# Fitting a minibinder to a DUF3168 protein

A phenylalanine stands out from a helix of the target, a DUF3168 domain-containing protein, at a site that also offers serines, acidic side chains and another aromatic ring. Facing it is a helical minibinder of 90 residues. All structures and binding outcomes described here are computed, and none comes from an experiment.

Target sequence: MIEEVILNYLRENAFSCYMSMPEKPSGNFCILEKTGDSPDEGIYTAMLAVQSYGSSDFSAAQLSHFVVQAMLDADTLPEIVSCDLVTEYNFPDTTRKRPRYQAVFSITHY

Starting binder: RSELFRLLDSNPRLSKRSFLDLAKLARQRIRAGRRASKDPVVKADFADLEQTFRNGEKVPDKMSERARRRNLRTGFEGLDILIEAVRAEQ

Predicted starting complex, target first:
């Protein structure tokens, strides 16, 4: 599962990353969400969103920048052909009233 | 460019020990900046940045030299921005 590969990669790069909102989140953290995956002759293209939470828009954007820098190196993993940033934007969590940025990646993987 | 960037650049091969030393030095600067700031939002931003450095210190064995360097550089960039925000308060 490509989302588990990326989750482990981000955790190994010092991110507090989860697949769903933790019950008692503290500090900065990330939520990883796969929004699509398409097979094409044994190669897959996945769309993954990394949602970065911070105490302010600045802290969320800064964490998102850390995430983007790490994700752009994810093609060092044997499972990954390429990892490209599609878009990054301010995406506040209005339900939880928390600052958040979203970075969306296109990942070509085996 | 701050002294932290010069110290990082003077380490052509960033060992785990050097990574931890630089991260701890950055956190000392972060704590000083947090104490100096009059703006609660800026104080919280310093605290978030400190947590990012603490997270990196917990997993130094898992990160490559490239990843260690990337994390420090990105963190130092963030620190410079926050220090300028404190300076603008003065």
């Amino acid at each position: 599962m490509i989302e588990e590969v990326i989750l482990n990669y981000l955790r190994e790069n010092a991110f507090s990353c989860y697949m769903s909102m933790p019950e008692k989140p503290s500090g900065n953290f990330c939520i990883l969400e796969k929004t699509g995956d398409s097979p094409d002759e044994g190669i897959y293209t996945a769309m993954l969103a990394v949602q970065s939470y911070g105490s302010s828009d600045f802290s969320a954007a800064q964490l998102s920048h850390f995430v983007v820098q790490a994700m752009l190196d994810a093609d060092t993993l044997p499972e990954i052909v390429s990892c490209d940033l599609v878009t990054e934007y301010n995406f506040p969590d209005t339900t939880r009233k928390r600052p958040r940025y979203q970075a969306v990646f296109s990942i070509t993987h085996y | 460019r701050s002294e932290l960037f010069r110290l990082l650049d003077s380490n052509p091969r960033l060992s785990k020990r050097s990574f931890l030393d630089l991260a701890k030095l950055a956190r000392q600067r972060i704590r000083a900046g947090r104490r100096a700031s009059k703006d609660p939002v800026v104080k919280a931003d310093f605290a978030d940045l400190e947590q990012t450095f603490r997270n990196g210190e917990k997993v130094p064995d898992k990160m490559s030299e490239r990843a260690r360097r990337r994390n420090l550089r990105t963190g130092f960039e963030g620190l410079d921005i926050l220090i300028e925000a404190v300076r603008a308060e003065q």

That phenylalanine is the target's Phe66. Each candidate is an edit of the binder, compared with the parent sequence, meaning the best design up to that point.

## Helix 4 and the surface around target Asn13

What happens with A67S, which adds a hydroxyl to a helix 4 alanine that only grazes the target's Asn13?

Prediction: Modelled binding is reduced, and the edit is dropped. The candidate cannot be placed reliably on the target. Serine favors helices less than alanine does and is costlier to shield from water, and either may matter here.

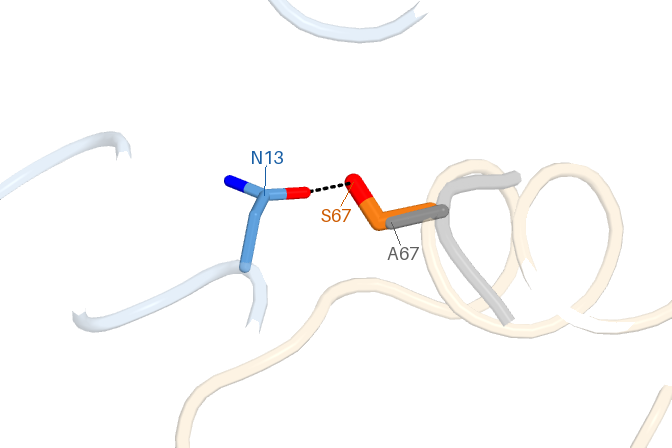
A67S beside target Asn13, with the old side chain in gray, the new one in orange and the target residue in blue. Each close-up shows one of several predicted models, with close polar atoms joined by dashes; the text goes by what most predictions agree on, which may be fewer bonds.

Binder Asn71, a turn further along, brushes the target's Asn13, Ala14 and Phe66. What does trimming it with N71A do?

Prediction: The edit is expected to hurt and is set aside. No dependable bound arrangement emerges, which suggests that the amide supplies useful bulk or polarity despite its light contact.

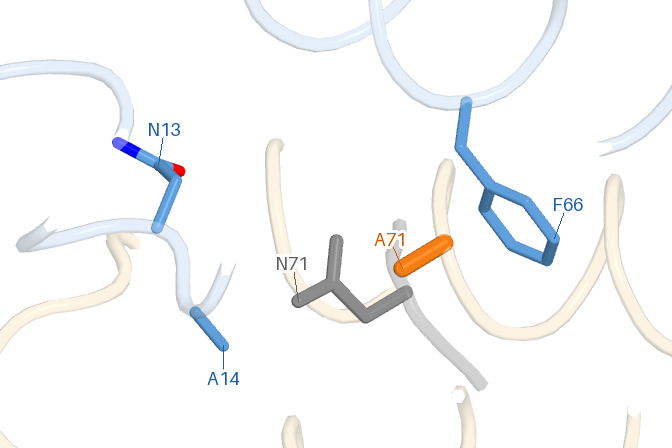
N71A with target Asn13, Ala14 and Phe66.

Binder Arg66, also in helix 4, forms a salt bridge with target Asp73. How does the charge reversal R66E fare?

Prediction: Computed binding is essentially unchanged, so the parent sequence stays. The glutamate makes no lasting contact, and the binder loses interactions with target Asn13 and Ser16. Meanwhile, binder Asn71 settles against target Phe66 and binder Thr74 gains a backbone hydrogen bond to target Gln62, perhaps offsetting the losses.

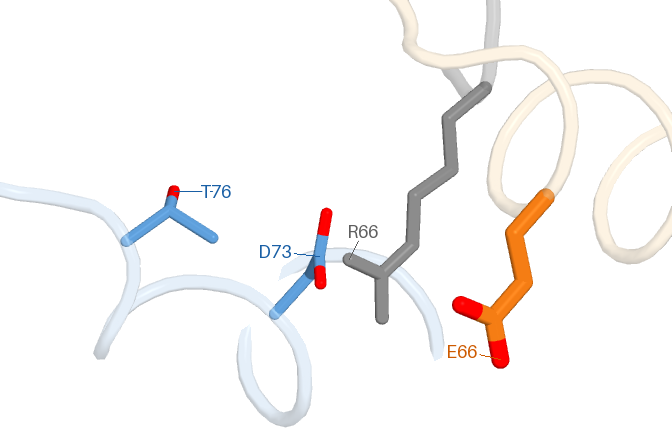
R66E with target Asp73 and Thr76.

What if N71H puts an imidazole ring where the binder's amide skims target Asn13, Ala14 and Phe66?

Prediction: Predicted affinity increases greatly, and this candidate becomes the parent sequence. Histidine touches the same residues just as lightly, so the contacts do not explain the gain. A flat ring that can still hydrogen bond may suit this partly aromatic, partly polar spot.

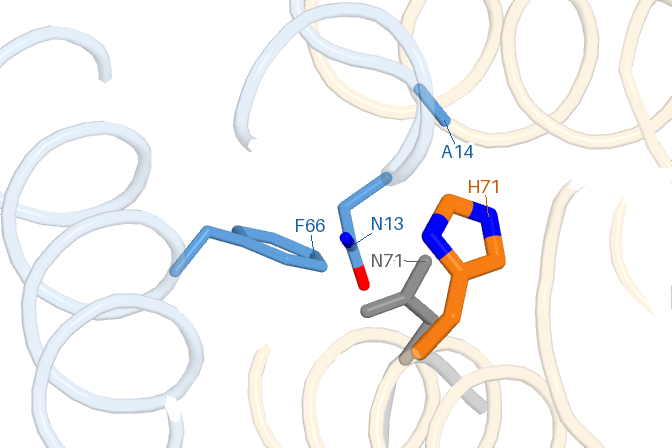
N71H with target Asn13, Ala14 and Phe66.

## Helix 3 and the target's serines

In helix 3, binder Asp45 hydrogen bonds to target Ser56 and Ser59 and rests against Phe58. What follows from D45A?

Prediction: Modelled binding is sharply reduced, and aspartate stays. Alanine still meets Phe58, but the serine bonds vanish, as does a backbone hydrogen bond from binder Asp48 to target Asn28. The carboxylate probably holds this stretch of helix in position.

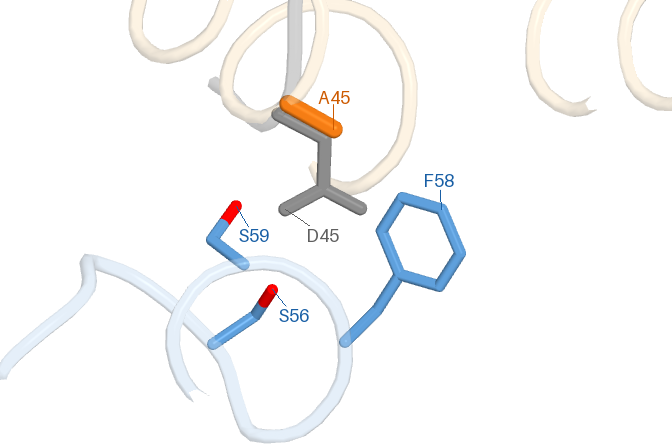
D45A with target Ser56, Phe58 and Ser59.

Binder Asn55, later in helix 3, lies against target Ala14 and hydrogen bonds to Ser16. How does an amide-to-ring edit, N55H, play out here?

Prediction: It is expected to hurt badly and is not kept. The complex is too uncertain to read new contacts from. The ring may be too large, or may aim its polar atoms away from Ser16.

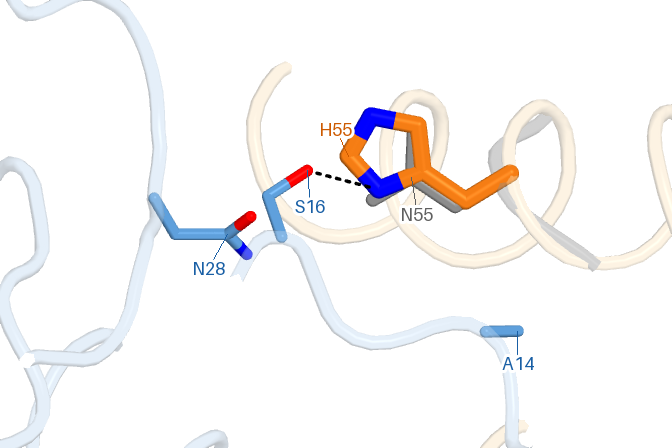
N55H with target Ala14, Ser16 and Asn28.

Binder Asp48 in helix 3 hydrogen bonds to target Ser55 and Ser59, and through its backbone to Asn28. What comes of D48R?

Prediction: Computed affinity decreases steeply, and the edit is discarded. The binder has no well-defined position on the target. Arginine's long, positive side chain donates hydrogen bonds, so it probably cannot replace an acceptor among these serines.

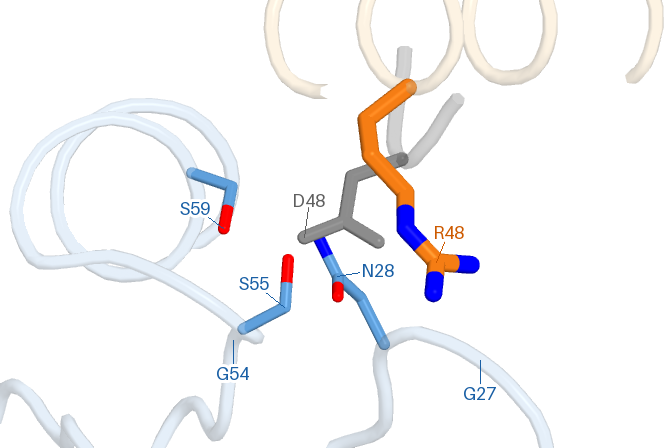
D48R with target Gly27, Asn28, Gly54, Ser55 and Ser59.

## The face shared by helices 3 and 4

Binder Ala67 still sits just within reach of target Asn13. What does a negative charge do there, in A67D?

Prediction: Predicted binding is greatly reduced, so alanine remains. No trustworthy complex results. Like serine, aspartate is polar and a poorer helix former, and it may also repel the target's nearby Asp73.

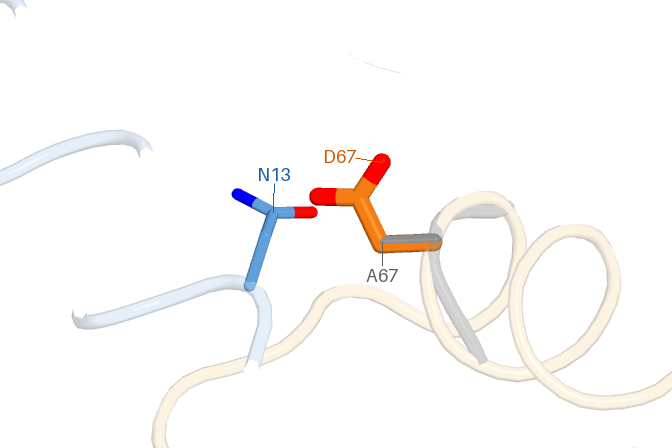
A67D laid onto the parent sequence's pose, with target Asn13.

Binder Leu49 in helix 3 leans on target Phe66. What happens when L49F offers that ring an aromatic partner?

Prediction: Modelled affinity decreases markedly, and leucine is retained. The binding geometry becomes uncertain. Aromatic rings need room and a suitable angle to pair, and this position may offer neither.

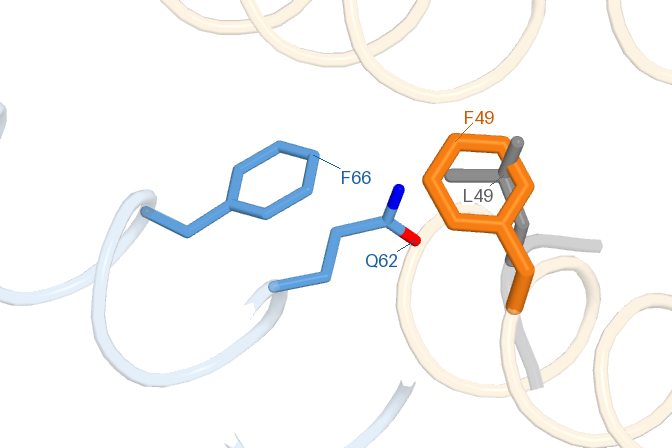
L49F overlaid on the parent sequence's pose, with target Gln62 and Phe66.

Binder Asp45 touches target Phe58 as well as bonding to Ser56 and Ser59. How does a branched hydrophobic side chain, D45V, compare?

Prediction: This edit is expected to hurt severely and is left behind. Valine keeps the Phe58 contact but loses the serine bonds, and binder Asp48 again lets go of target Asn28. Together with the alanine result, this suggests that nonpolar contact cannot substitute for hydrogen bonding here.

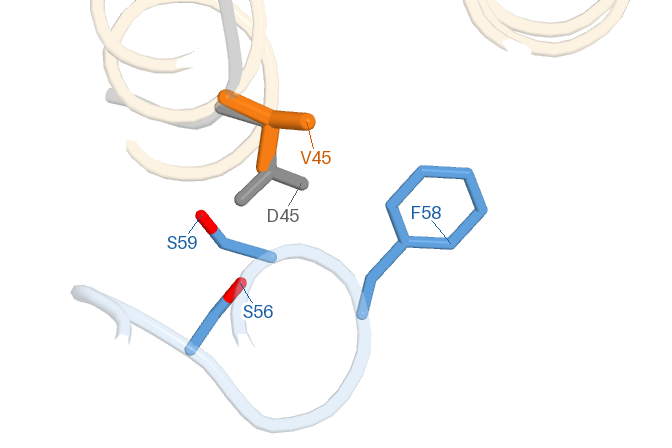
D45V with target Ser56, Phe58 and Ser59.

Binder Arg70 in helix 4 hydrogen bonds to target Asn13, lies along Gln69 and Ala70, and forms a salt bridge with Asp73. What is the effect of R70Y?

Prediction: Computed binding is strongly reduced, and arginine stays. The candidate finds no convincing placement. Tyrosine lacks both the charge and the flexible reach that probably let arginine span these residues.

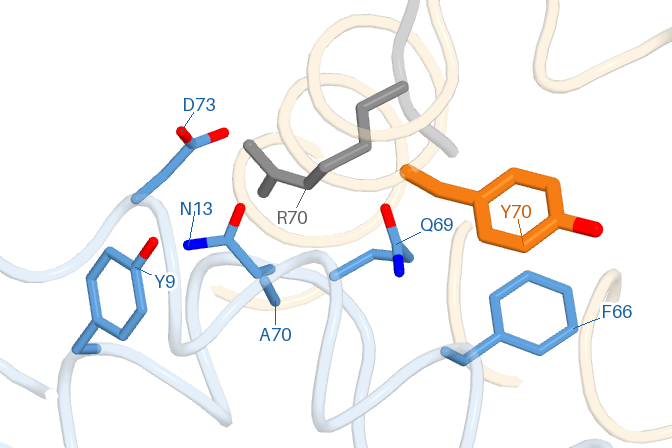
R70Y laid onto the parent sequence's pose, with target Tyr9, Asn13, Phe66, Gln69, Ala70 and Asp73.

What about D48E, which adds a methylene to the binder aspartate that bonds with target Asn28, Ser55 and Ser59?

Prediction: Predicted binding is greatly improved, and D48E joins N71H in the parent sequence. Glutamate keeps hydrogen bonds to Ser55 and Ser59, though not those to Asn28 or the Ser55 backbone. Binder Leu49 now meets target Gln62, binder Val59 meets target Asn13, and binder Ser64 hydrogen bonds to target Asp73. In exchange, binder Asn55 leaves target Ala14, and binder Met63 and Arg70 leave target Asn13. The longer acid plausibly lets the binder reseat while still accepting bonds from the serines.

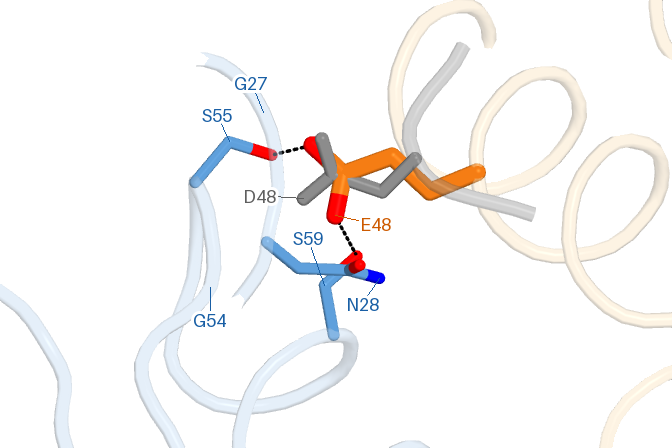
D48E with target Gly27, Asn28, Gly54, Ser55 and Ser59.

## Helix 4 against target Asp73 and Phe66

Binder Ala67 now rests on target Asp73. What does A67S do in this setting?

Prediction: Modelled affinity decreases sharply, and the edit is dropped. Although a hydroxyl could in principle bond to Asp73, no reliable bound structure appears. The serine and aspartate results all point toward a small, nonpolar helix former at this position.

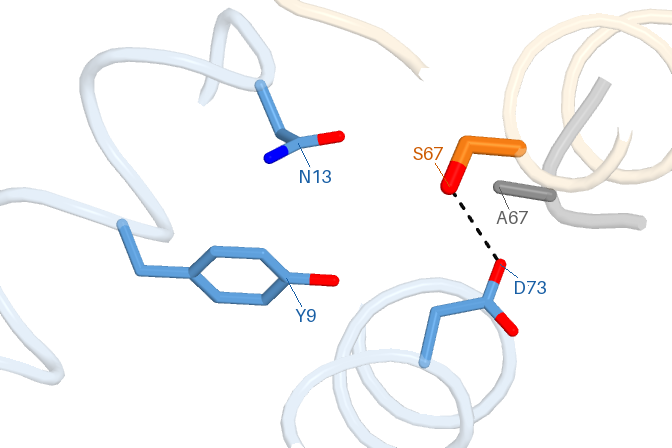
A67S with target Tyr9, Asn13 and Asp73.

Binder His71 now sits against target Phe66. How does H71M, with its flexible, nonpolar chain, perform?

Prediction: The edit is expected to hurt considerably, so histidine is kept. New contacts cannot be assigned with confidence. Methionine gives up both flatness and polarity, and either loss could be responsible.

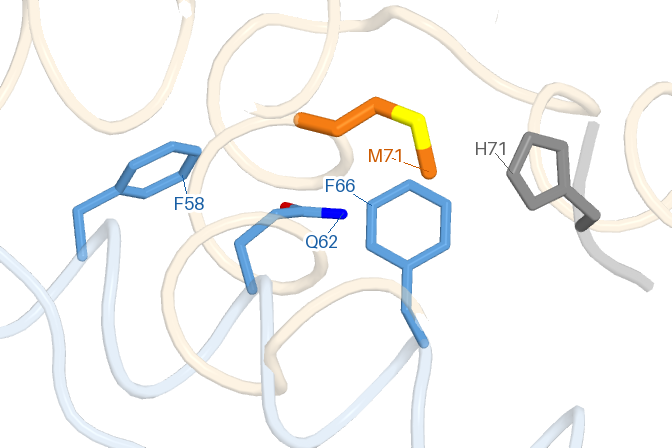
H71M overlaid on the parent sequence's pose, with target Phe58, Gln62 and Phe66.

And what if H71F replaces the imidazole touching target Phe66 with a benzene ring?

Prediction: Computed binding is much reduced, and the parent sequence stands. The binder's placement is again unresolved. Aromaticity alone seems insufficient: with histidine ahead of asparagine, and asparagine ahead of alanine, the position appears to favor moderate bulk with polar atoms.

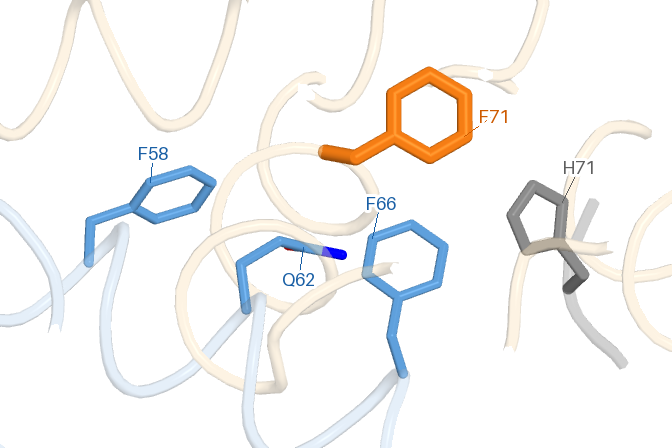
H71F overlaid on the parent sequence's pose, with target Phe58, Gln62 and Phe66.

## Helix 1, away from the contact surface

Binder Phe5 in helix 1 makes no persistent contact with the target. What does F5L change?

Prediction: Predicted affinity increases, and the edit is carried forward. Leucine also stays clear of the target, but binder Glu48 gains a hydrogen bond to the backbone of target Ser55. No direct contact explains the result, though altered packing within the binder might shift helix 3.

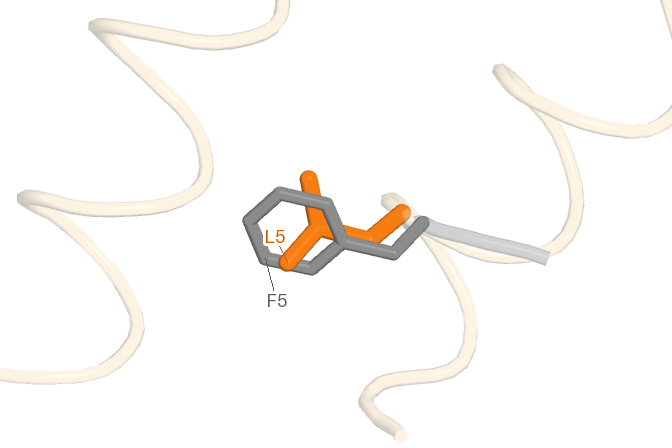
F5L, with no target residue near enough to be drawn.

## The whole interface

The best design overall carries F5L, D48E and N71H. Its predicted binding is greatly improved over the start, and its interface is modelled with confidence.

Final binder: RSELLRLLDSNPRLSKRSFLDLAKLARQRIRAGRRASKDPVVKADFAELEQTFRNGEKVPDKMSERARRRHLRTGFEGLDILIEAVRAEQ

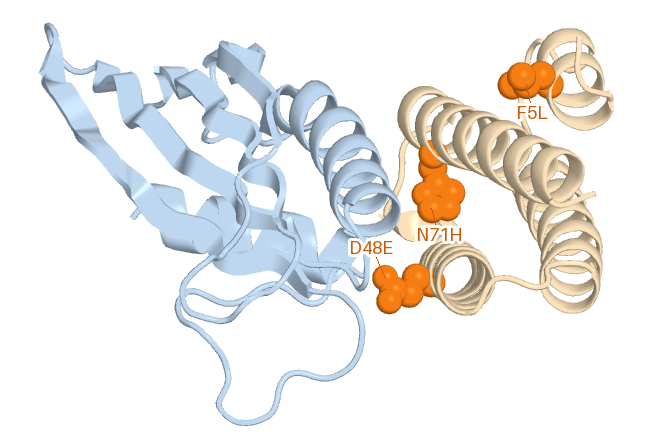
The final complex, with the target in pale blue, the binder in pale orange and the side chains that differ from the start as orange spheres.

What, then, does this target want? On helix 3, the predictions favor acidic hydrogen bond acceptors facing target Ser55, Ser56 and Ser59: aspartate at binder position 45 and glutamate at 48. Around target Phe66, they favor leucine at binder position 49 and the polar ring of histidine at 71. Binder Thr52 and Thr74 also touch Phe66, while binder Ile81 and Leu82 cover target Phe58, although no candidate tests these positions.

Near target Asp73, the predictions favor a small, nonpolar alanine at binder position 67 and arginine at 70, whereas position 66 tolerates a charge reversal in the starting design. They also prefer asparagine to histidine at binder position 55, and leucine to phenylalanine at 5. They argue against nonpolar replacements at 45, arginine at 48, polar side chains at 67, bulky aromatics at 49 or 70, and purely hydrophobic residues at 71.